Engineer: This site on a muconolactone isomerase domain-containing protein from Actinomycetota mixes greasy methionines, leucines and tryptophans with polar histidines and an arginine. How can a nanobody cover the hydrophobic parts while giving the polar groups suitable partners?

The target sequence is: MKFLVVWKMEISRLSAEMMKTVLRMPDYARPLEESGKVIGRYHIVGYHGGAWIFDVGSNDELEMLLAQAPVYNFSHFDVYPLADMSSLPVMPPPDADAAAEG

The starting nanobody is: QVQLQESGGGLVQAGGSLRLSCVASGRSISTLIMVWFRQAPGKERKFVAAIIERETVYAESVKGRFTISRDNAKNTVHLQMNSLKPEDTAVYYCHSLDLRRLLTYWGKGTQVTVSS

Computed backbone of the complex, before any changes:
Amino acid sequence: MKFLVVWKMEISRLSAEMMKTVLRMPDYARPLEESGKVIGRYHIVGYHGGAWIFDVGSNDELEMLLAQAPVYNFSHFDVYPLADMSSLPVMPPPDADAAAEG
Amino acid sequence: QVQLQESGGGLVQAGGSLRLSCVASGRSISTLIMVWFRQAPGKERKFVAAIIERETVYAESVKGRFTISRDNAKNTVHLQMNSLKPEDTAVYYCHSLDLRRLLTYWGKGTQVTVSS
Repeated sequence: MKFLVVWKMEISRLSAEMMKTVLRMPDYARPLEESGKVIGRYHIVGYHGGAWIFDVGSNDELEMLLAQAPVYNFSHFDVYPLADMSSLPVMPPPDADAAAEG
Repeated sequence: QVQLQESGGGLVQAGGSLRLSCVASGRSISTLIMVWFRQAPGKERKFVAAIIERETVYAESVKGRFTISRDNAKNTVHLQMNSLKPEDTAVYYCHSLDLRRLLTYWGKGTQVTVSS
């Protein structure tokens, strides 16, 4: 199951303990990418945050992974479940009789 | 690639002051979380102070004595250390986190020694 997760960190009033947890974000993210639980990561321009694509087995698994994120307690999370889209049809080429020459 | 280079360490008597600098190259520090850590001999690296945009955060042991600041025009972060104590003796490391790419960078460190 795929989810778009948009997360944005609130930086005001960060404590030293909170900052130490933020510094663990690479260690949180690395195994999720390596295991295929996070299949895409994008930075949100203008924010301290990201748009991450999770591929997990259930809503419960996603919630557990987000709750484990170092930034969980000082970020806002928007979650959008995703479904696959159909492939676009290929337009047929122009009829070969249009190339007929005299 | 970001490279970080610390300077300003040295030997100082207790009660004295030092100003550490960390010059970054490779990209602007304005978008990075910039952090000072320190490591006493035989101990783990410990958080000292951090700055993100205009927000600053300090370890309790240095609050009121140390001030972190940044100069974006010079791509430099400073740590002003006042009222130094022998327990502040450590190698001080500049560290950065790029939340955009989840990449971290470390400087090579600068030694601060506070004599009693």

Analyst: We can judge that one replacement at a time, comparing each design with the template, meaning the best design so far. All structures and binding effects here are computed rather than measured, and they may be mistaken. Numbering runs sequentially along each chain, without an antibody scheme.

Engineer: What does E55→N do in the binder's CDR2?

Analyst: Predicted affinity is essentially unchanged, so the template stays. E55 rests against I11 and S12 in a target loop, whereas asparagine only grazes them. Neither the glutamate's charge nor its closer contact seems to contribute much.

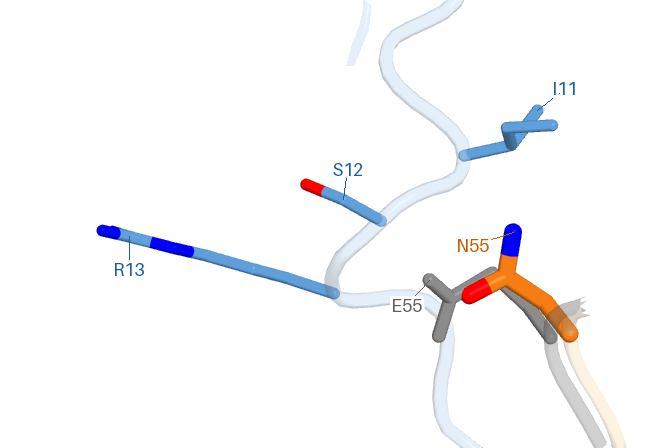
E55→N beside target I11, S12 and R13, with the old side chain gray, the new one orange and target residues blue. Dashes in these pictures mark polar contacts in a single prediction; only those that persist from model to model count as bonds in the text.

Engineer: And L102→Y, in CDR3?

Analyst: That design is far less likely to bind, by the model. The leucine sits among target M25, P26, R41 and W52, where a helix meets the strands. With tyrosine there is no reliable placement of the binder, so its contacts are unknown. A rigid ring tipped with a hydroxyl may be too large or too polar here.

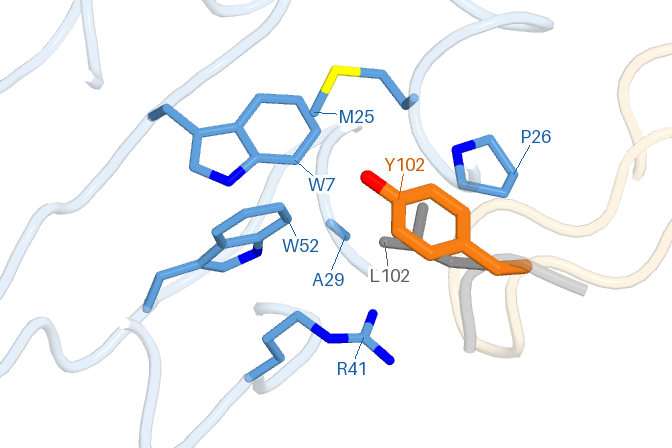
L102→Y with target W7, M25, P26, A29, R41 and W52.

Engineer: How does I33→E fare in CDR1?

Analyst: Predicted binding is much weaker. I33 lies against the target's helical M19, and with glutamate the complex can no longer be modelled with confidence. A plausible cause is that a carboxylate gives up water to approach the methionine and finds no good partner in return.

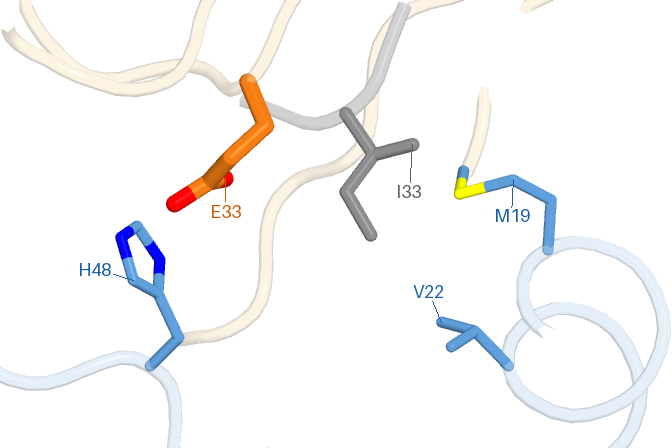
I33→E with target M19, V22 and H48.

Engineer: What about A50→N in CDR2?

Analyst: It is expected to reduce affinity sharply. The binder's A50 also touches target M19, using just a methyl group. Asparagine leaves the binding arrangement uncertain. It adds both bulk and polarity, and either could be the trouble.

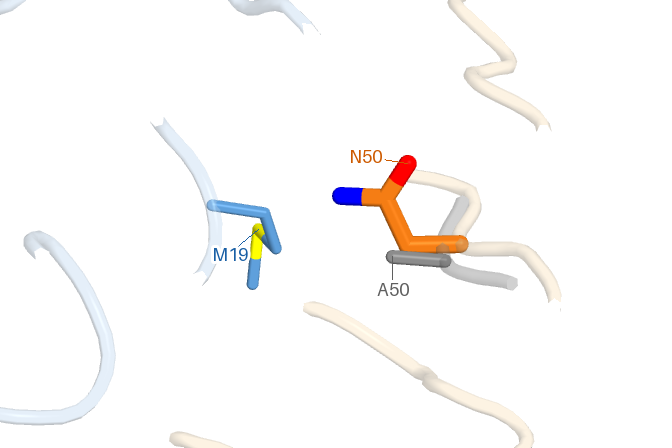
A50→N beside target M19.

Engineer: Take L103→K in CDR3.

Analyst: The modelled interaction gets stronger, and this design becomes the template. L103 has no consistent contact with the target, and lysine only brushes target P26, so direct contacts do not explain the gain. Lysine may suit an exposed position better, or influence how the loop sits.

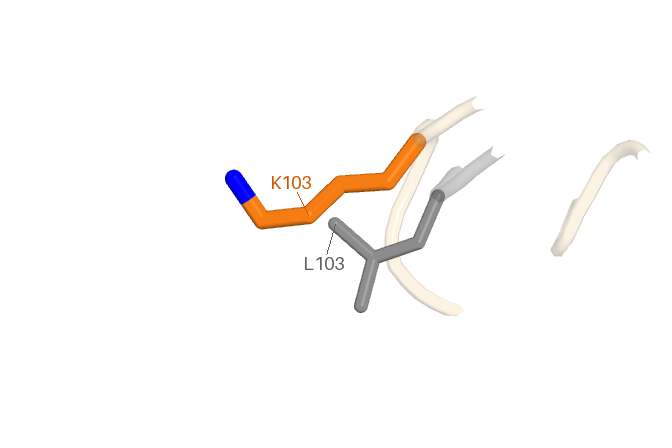
L103→K, with no target residue close enough to be drawn.

Engineer: With K103 in place, what comes of Y58→D in CDR2?

Analyst: Predicted binding stays about level, and we keep Y58. Both side chains only skim target A16. Elsewhere, the binder's L102 loses contact with target W52, at no evident cost. Position 58 seems too peripheral for its chemistry to matter much.

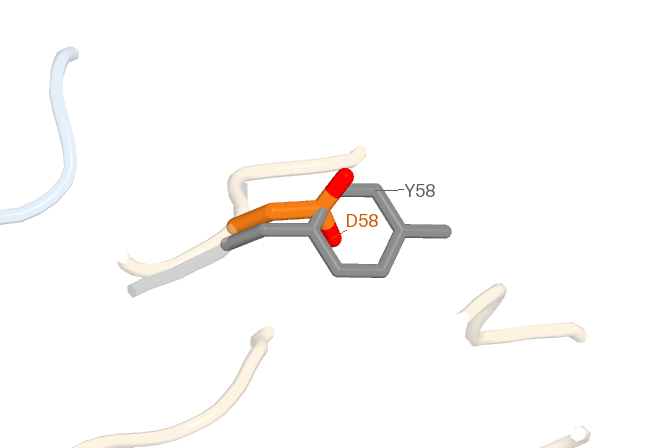
Y58→D, with no target residue near enough to show.

Engineer: What happens with L99→K in CDR3?

Analyst: Predicted affinity is much lower. L99 meets target M9 in the starting design, but in this template it nestles against target W7 and M25. Lysine gives up that hydrophobic contact and lies loosely near target R41 and H43, where the arginine may repel it.

CDR2 suffers too: the binder's I52 leaves target I11, and its E53 loses both contact and hydrogen bond with target H48. L99 may therefore help seat more than its own loop.

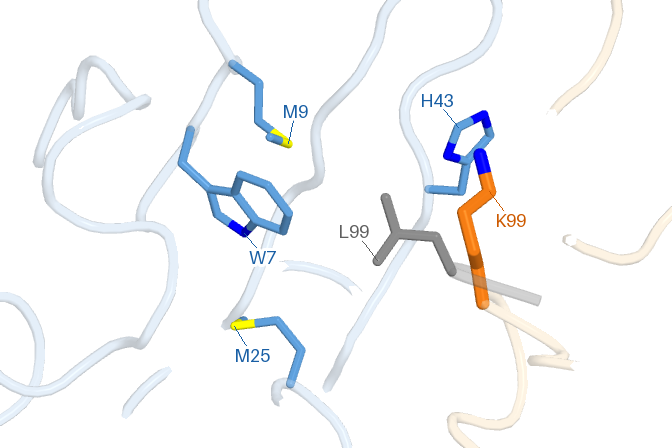
L99→K with target W7, M9, M25 and H43.

Engineer: And R101→F, in the same loop?

Analyst: The modelled interaction gets weaker. Arginine and phenylalanine each make only glancing contact with target R41, so the ring gains no real hydrophobic footing. Meanwhile, the binder's L99 slips off target W7, which suggests an indirect cost through the shape of CDR3.

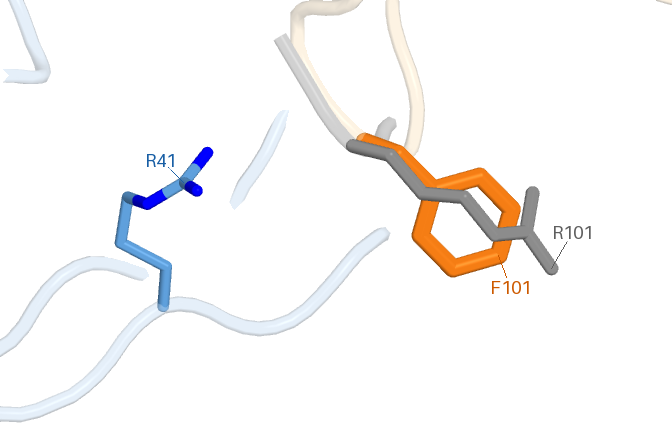
R101→F beside target R41.

Engineer: How does E53→D compare, in CDR2?

Analyst: It is expected to enhance affinity, so D53 joins K103 in the template. Both acids lie against target I11 and H48 and form a hydrogen bond with the histidine, so the contacts alone do not separate them. Aspartate is one methylene shorter and may make the same bond with less flexibility to give up.

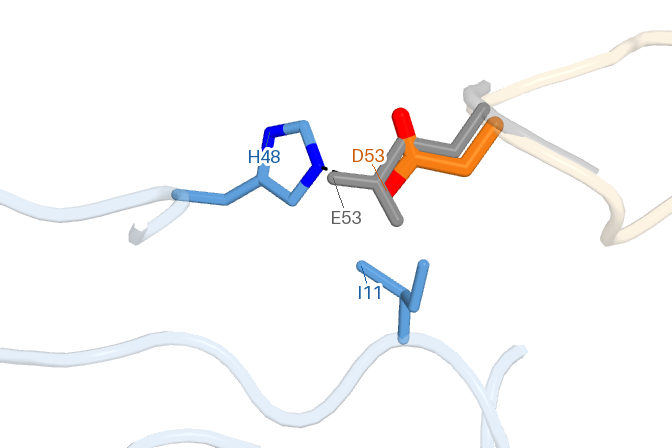
E53→D with target I11 and H48.

Engineer: What does L99→N do to this template?

Analyst: Predicted binding is far weaker. Asparagine abandons the leucine's partners, target W7 and M25, and only grazes target H48. The binder's V57 picks up target M19, but its F47, D53 and H95 lose contact with target K20, I11 and L23, respectively. Since a neutral amide fares badly as well as lysine, lost hydrophobic contact is a likelier shared cause than charge.

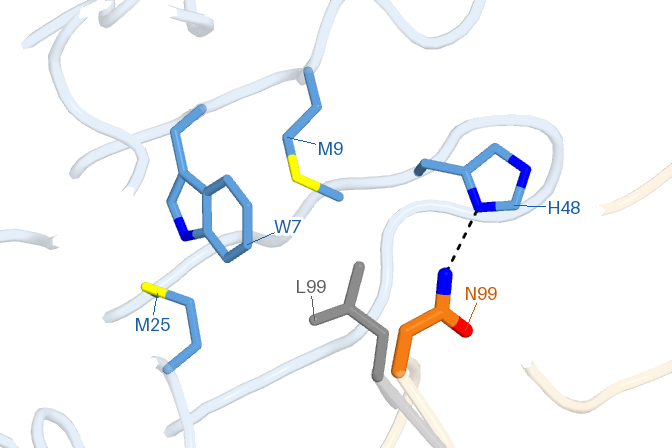
L99→N with target W7, M9, M25 and H48.

Engineer: And E55→V in CDR2?

Analyst: Predicted affinity is higher, and V55 is carried forward with D53 and K103. Valine keeps the contact with target I11 and lets go of target S12. Removing the charge with asparagine makes no clear difference in the earlier template, so the benefit probably comes from setting a compact hydrocarbon against the isoleucine.

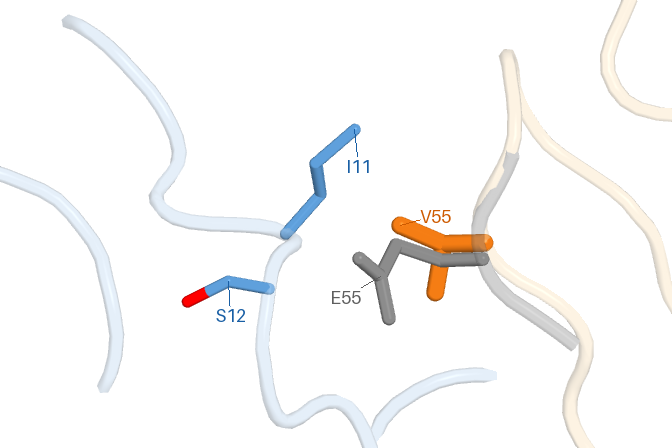
E55→V with target I11 and S12.

Engineer: What is the effect of L102→F in CDR3?

Analyst: By the model, this design is less likely to bind. In the current template, L102 touches target M25, P26, A29, R41 and W52. Phenylalanine trades R41 for target W7, while the binder's L99 loses both W7 and M25. The hydrogen bond from the binder's R100 backbone to target R41 also disappears. The ring appears to intrude on space that L99 uses.

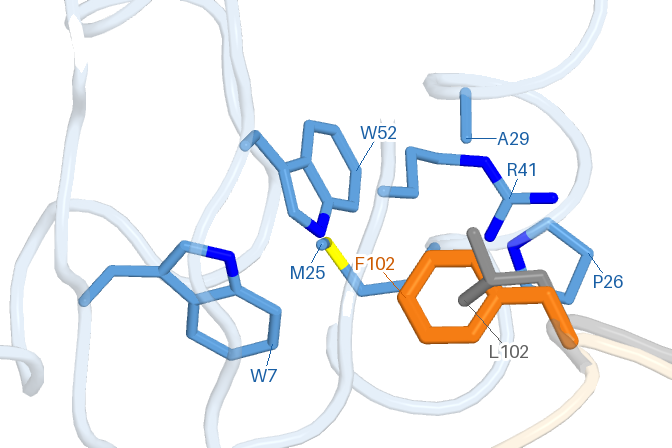
L102→F with target W7, M25, P26, A29, R41 and W52.

Engineer: How about D53→P in CDR2?

Analyst: The modelled interaction becomes much weaker. Proline's side chain cannot form the aspartate's hydrogen bond to target H48. It hardly reaches that histidine and leaves target I11, and the binder's L99 loses target W7 as well. The missing polar partner is a likely cause, though proline's constraint on the backbone could contribute.

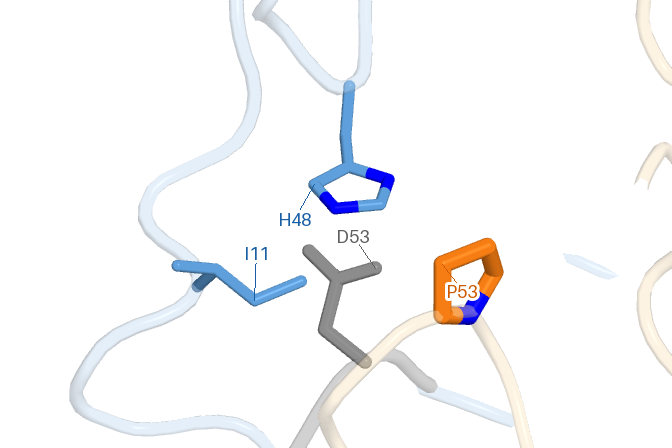
D53→P with target I11 and H48.

Engineer: What does L102→V give in CDR3?

Analyst: A large drop in predicted affinity. Valine still meets target M25, P26, A29 and R41 but falls short of W52. The binder's R100 again loses its backbone hydrogen bond to R41, while its T104 gains contact with P26. The W52 contact also goes missing with Y58→D, without apparent harm, so valine's smaller volume and its effect on the loop may matter more than that contact alone.

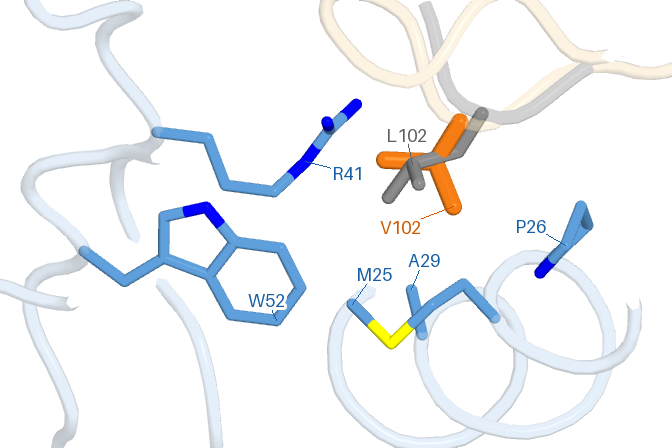
L102→V with target M25, P26, A29, R41 and W52.

Engineer: And L97→P, also in CDR3?

Analyst: Predicted binding is weaker. L97 lies along the target helix at V22, L23 and P26, and proline keeps L23 and P26 but loses V22. The binder's L102 comes away from target M25 and P26, and its D53 from target I11.

There are new contacts: the binder's V57 reaches target M19, and its L99 meets target W52 and makes a backbone hydrogen bond to target R41. Proline seems to reshape the loop, with gains that do not repay the losses.

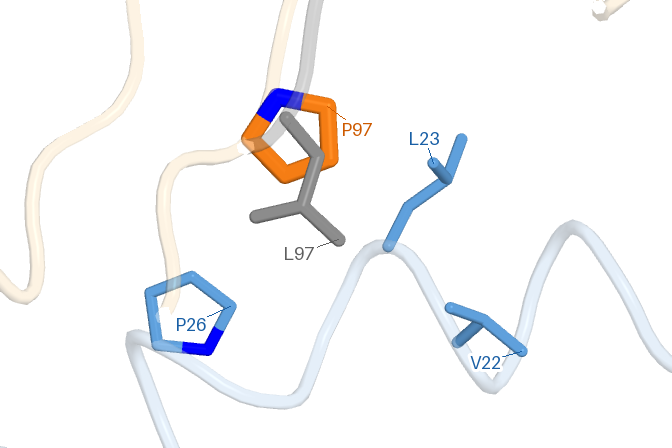
L97→P with target V22, L23 and P26.

Engineer: Where does L102→I leave the design?

Analyst: It is expected to reduce affinity. Isoleucine touches the same target residues as leucine: M25, P26, A29, R41 and W52. However, the backbone hydrogen bond to R41 moves from the binder's R100 to its R101. Branching closer to the backbone may shift the loop, which would also fit the valine result. Matching leucine's size and greasiness appears insufficient.

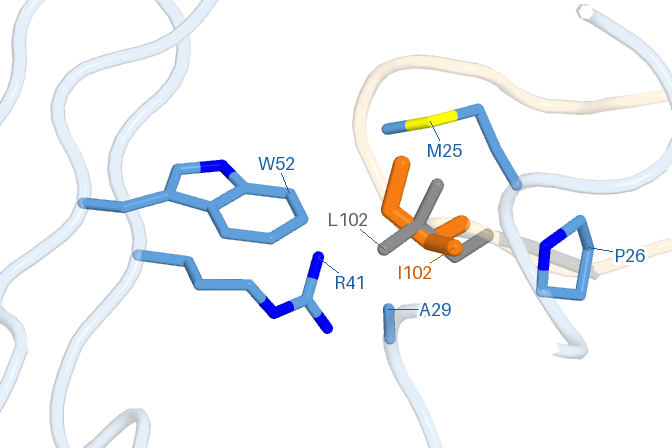
L102→I with target M25, P26, A29, R41 and W52.

Engineer: What about Y58→I in CDR2?

Analyst: The modelled interaction hardly changes, and Y58 stays. Like tyrosine and aspartate, isoleucine only brushes target A16. Aromatic, acidic and aliphatic side chains all perform similarly, as one might expect at the edge of an interface.

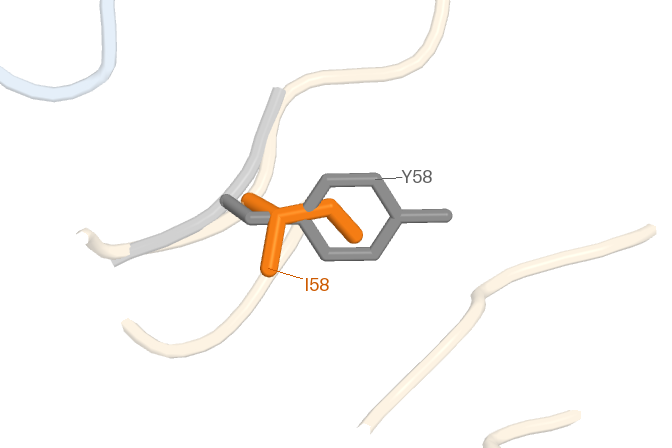
Y58→I, with no target residue within drawing range.

Engineer: And L97→W in CDR3?

Analyst: The nanobody is much less likely to bind, by the model. Leucine fits against target V22, L23 and P26, whereas tryptophan yields no trustworthy arrangement of the complex. The indole is probably too bulky for that space. Taken with proline, this suggests that the position needs leucine's shape as well as its hydrophobicity.

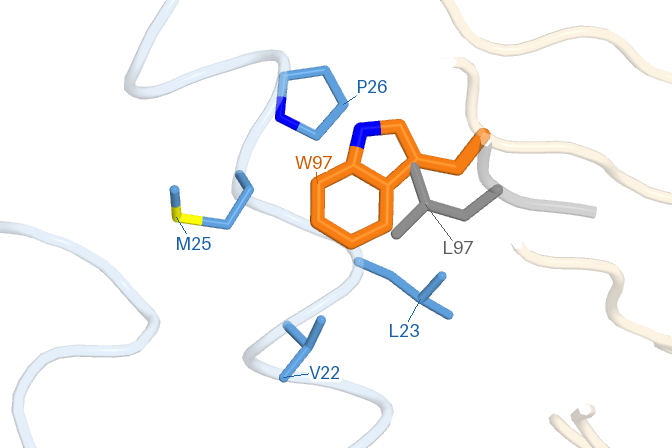
L97→W with target V22, L23, M25 and P26.

Engineer: Which design comes out best overall?

Analyst: The one carrying L103→K, E53→D and E55→V. Its predicted binding is far stronger than that of the starting nanobody, and its interface is modelled with confidence.

Its sequence is: QVQLQESGGGLVQAGGSLRLSCVASGRSISTLIMVWFRQAPGKERKFVAAIIDRVTVYAESVKGRFTISRDNAKNTVHLQMNSLKPEDTAVYYCHSLDLRRLKTYWGKGTQVTVSS

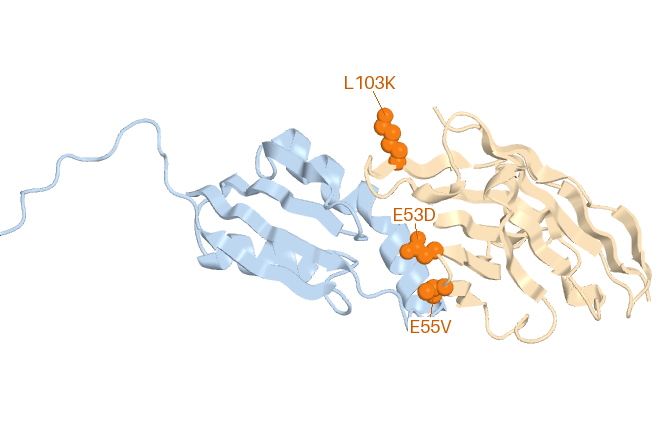
The whole final complex, with the target pale blue, the binder pale orange and the side chains that differ from the start as orange spheres.

Engineer: So what does this target want from a binder?

Analyst: The predictions favor a closely fitted hydrophobic surface, with leucines at binder positions 97, 99 and 102. L97 follows the target helix, L99 covers target W7 and M25, and L102 fills the space between that helix and target R41 and W52. Beside target M19, they favor nonpolar I33 and small A50. The binder's V35, F37, F47, I52, V57 and H95 extend the contact surface, though no replacement tests them.

On the polar side, the predictions favor a short acid at binder position 53, hydrogen bonded to target H48, with valine nearby at 55 against target I11. The binder's R100, also untested, hydrogen bonds to target H43 and, through its backbone, to target R41. At the binder's margins, lysine is preferred to leucine at 103 and arginine to phenylalanine at 101, while 58 is tolerant.

What the predictions disfavor in the binder is polar or charged side chains at 33, 50 and 99, bulky rings at 97 and 102, branching next to the backbone at 102, and proline at 53 or 97.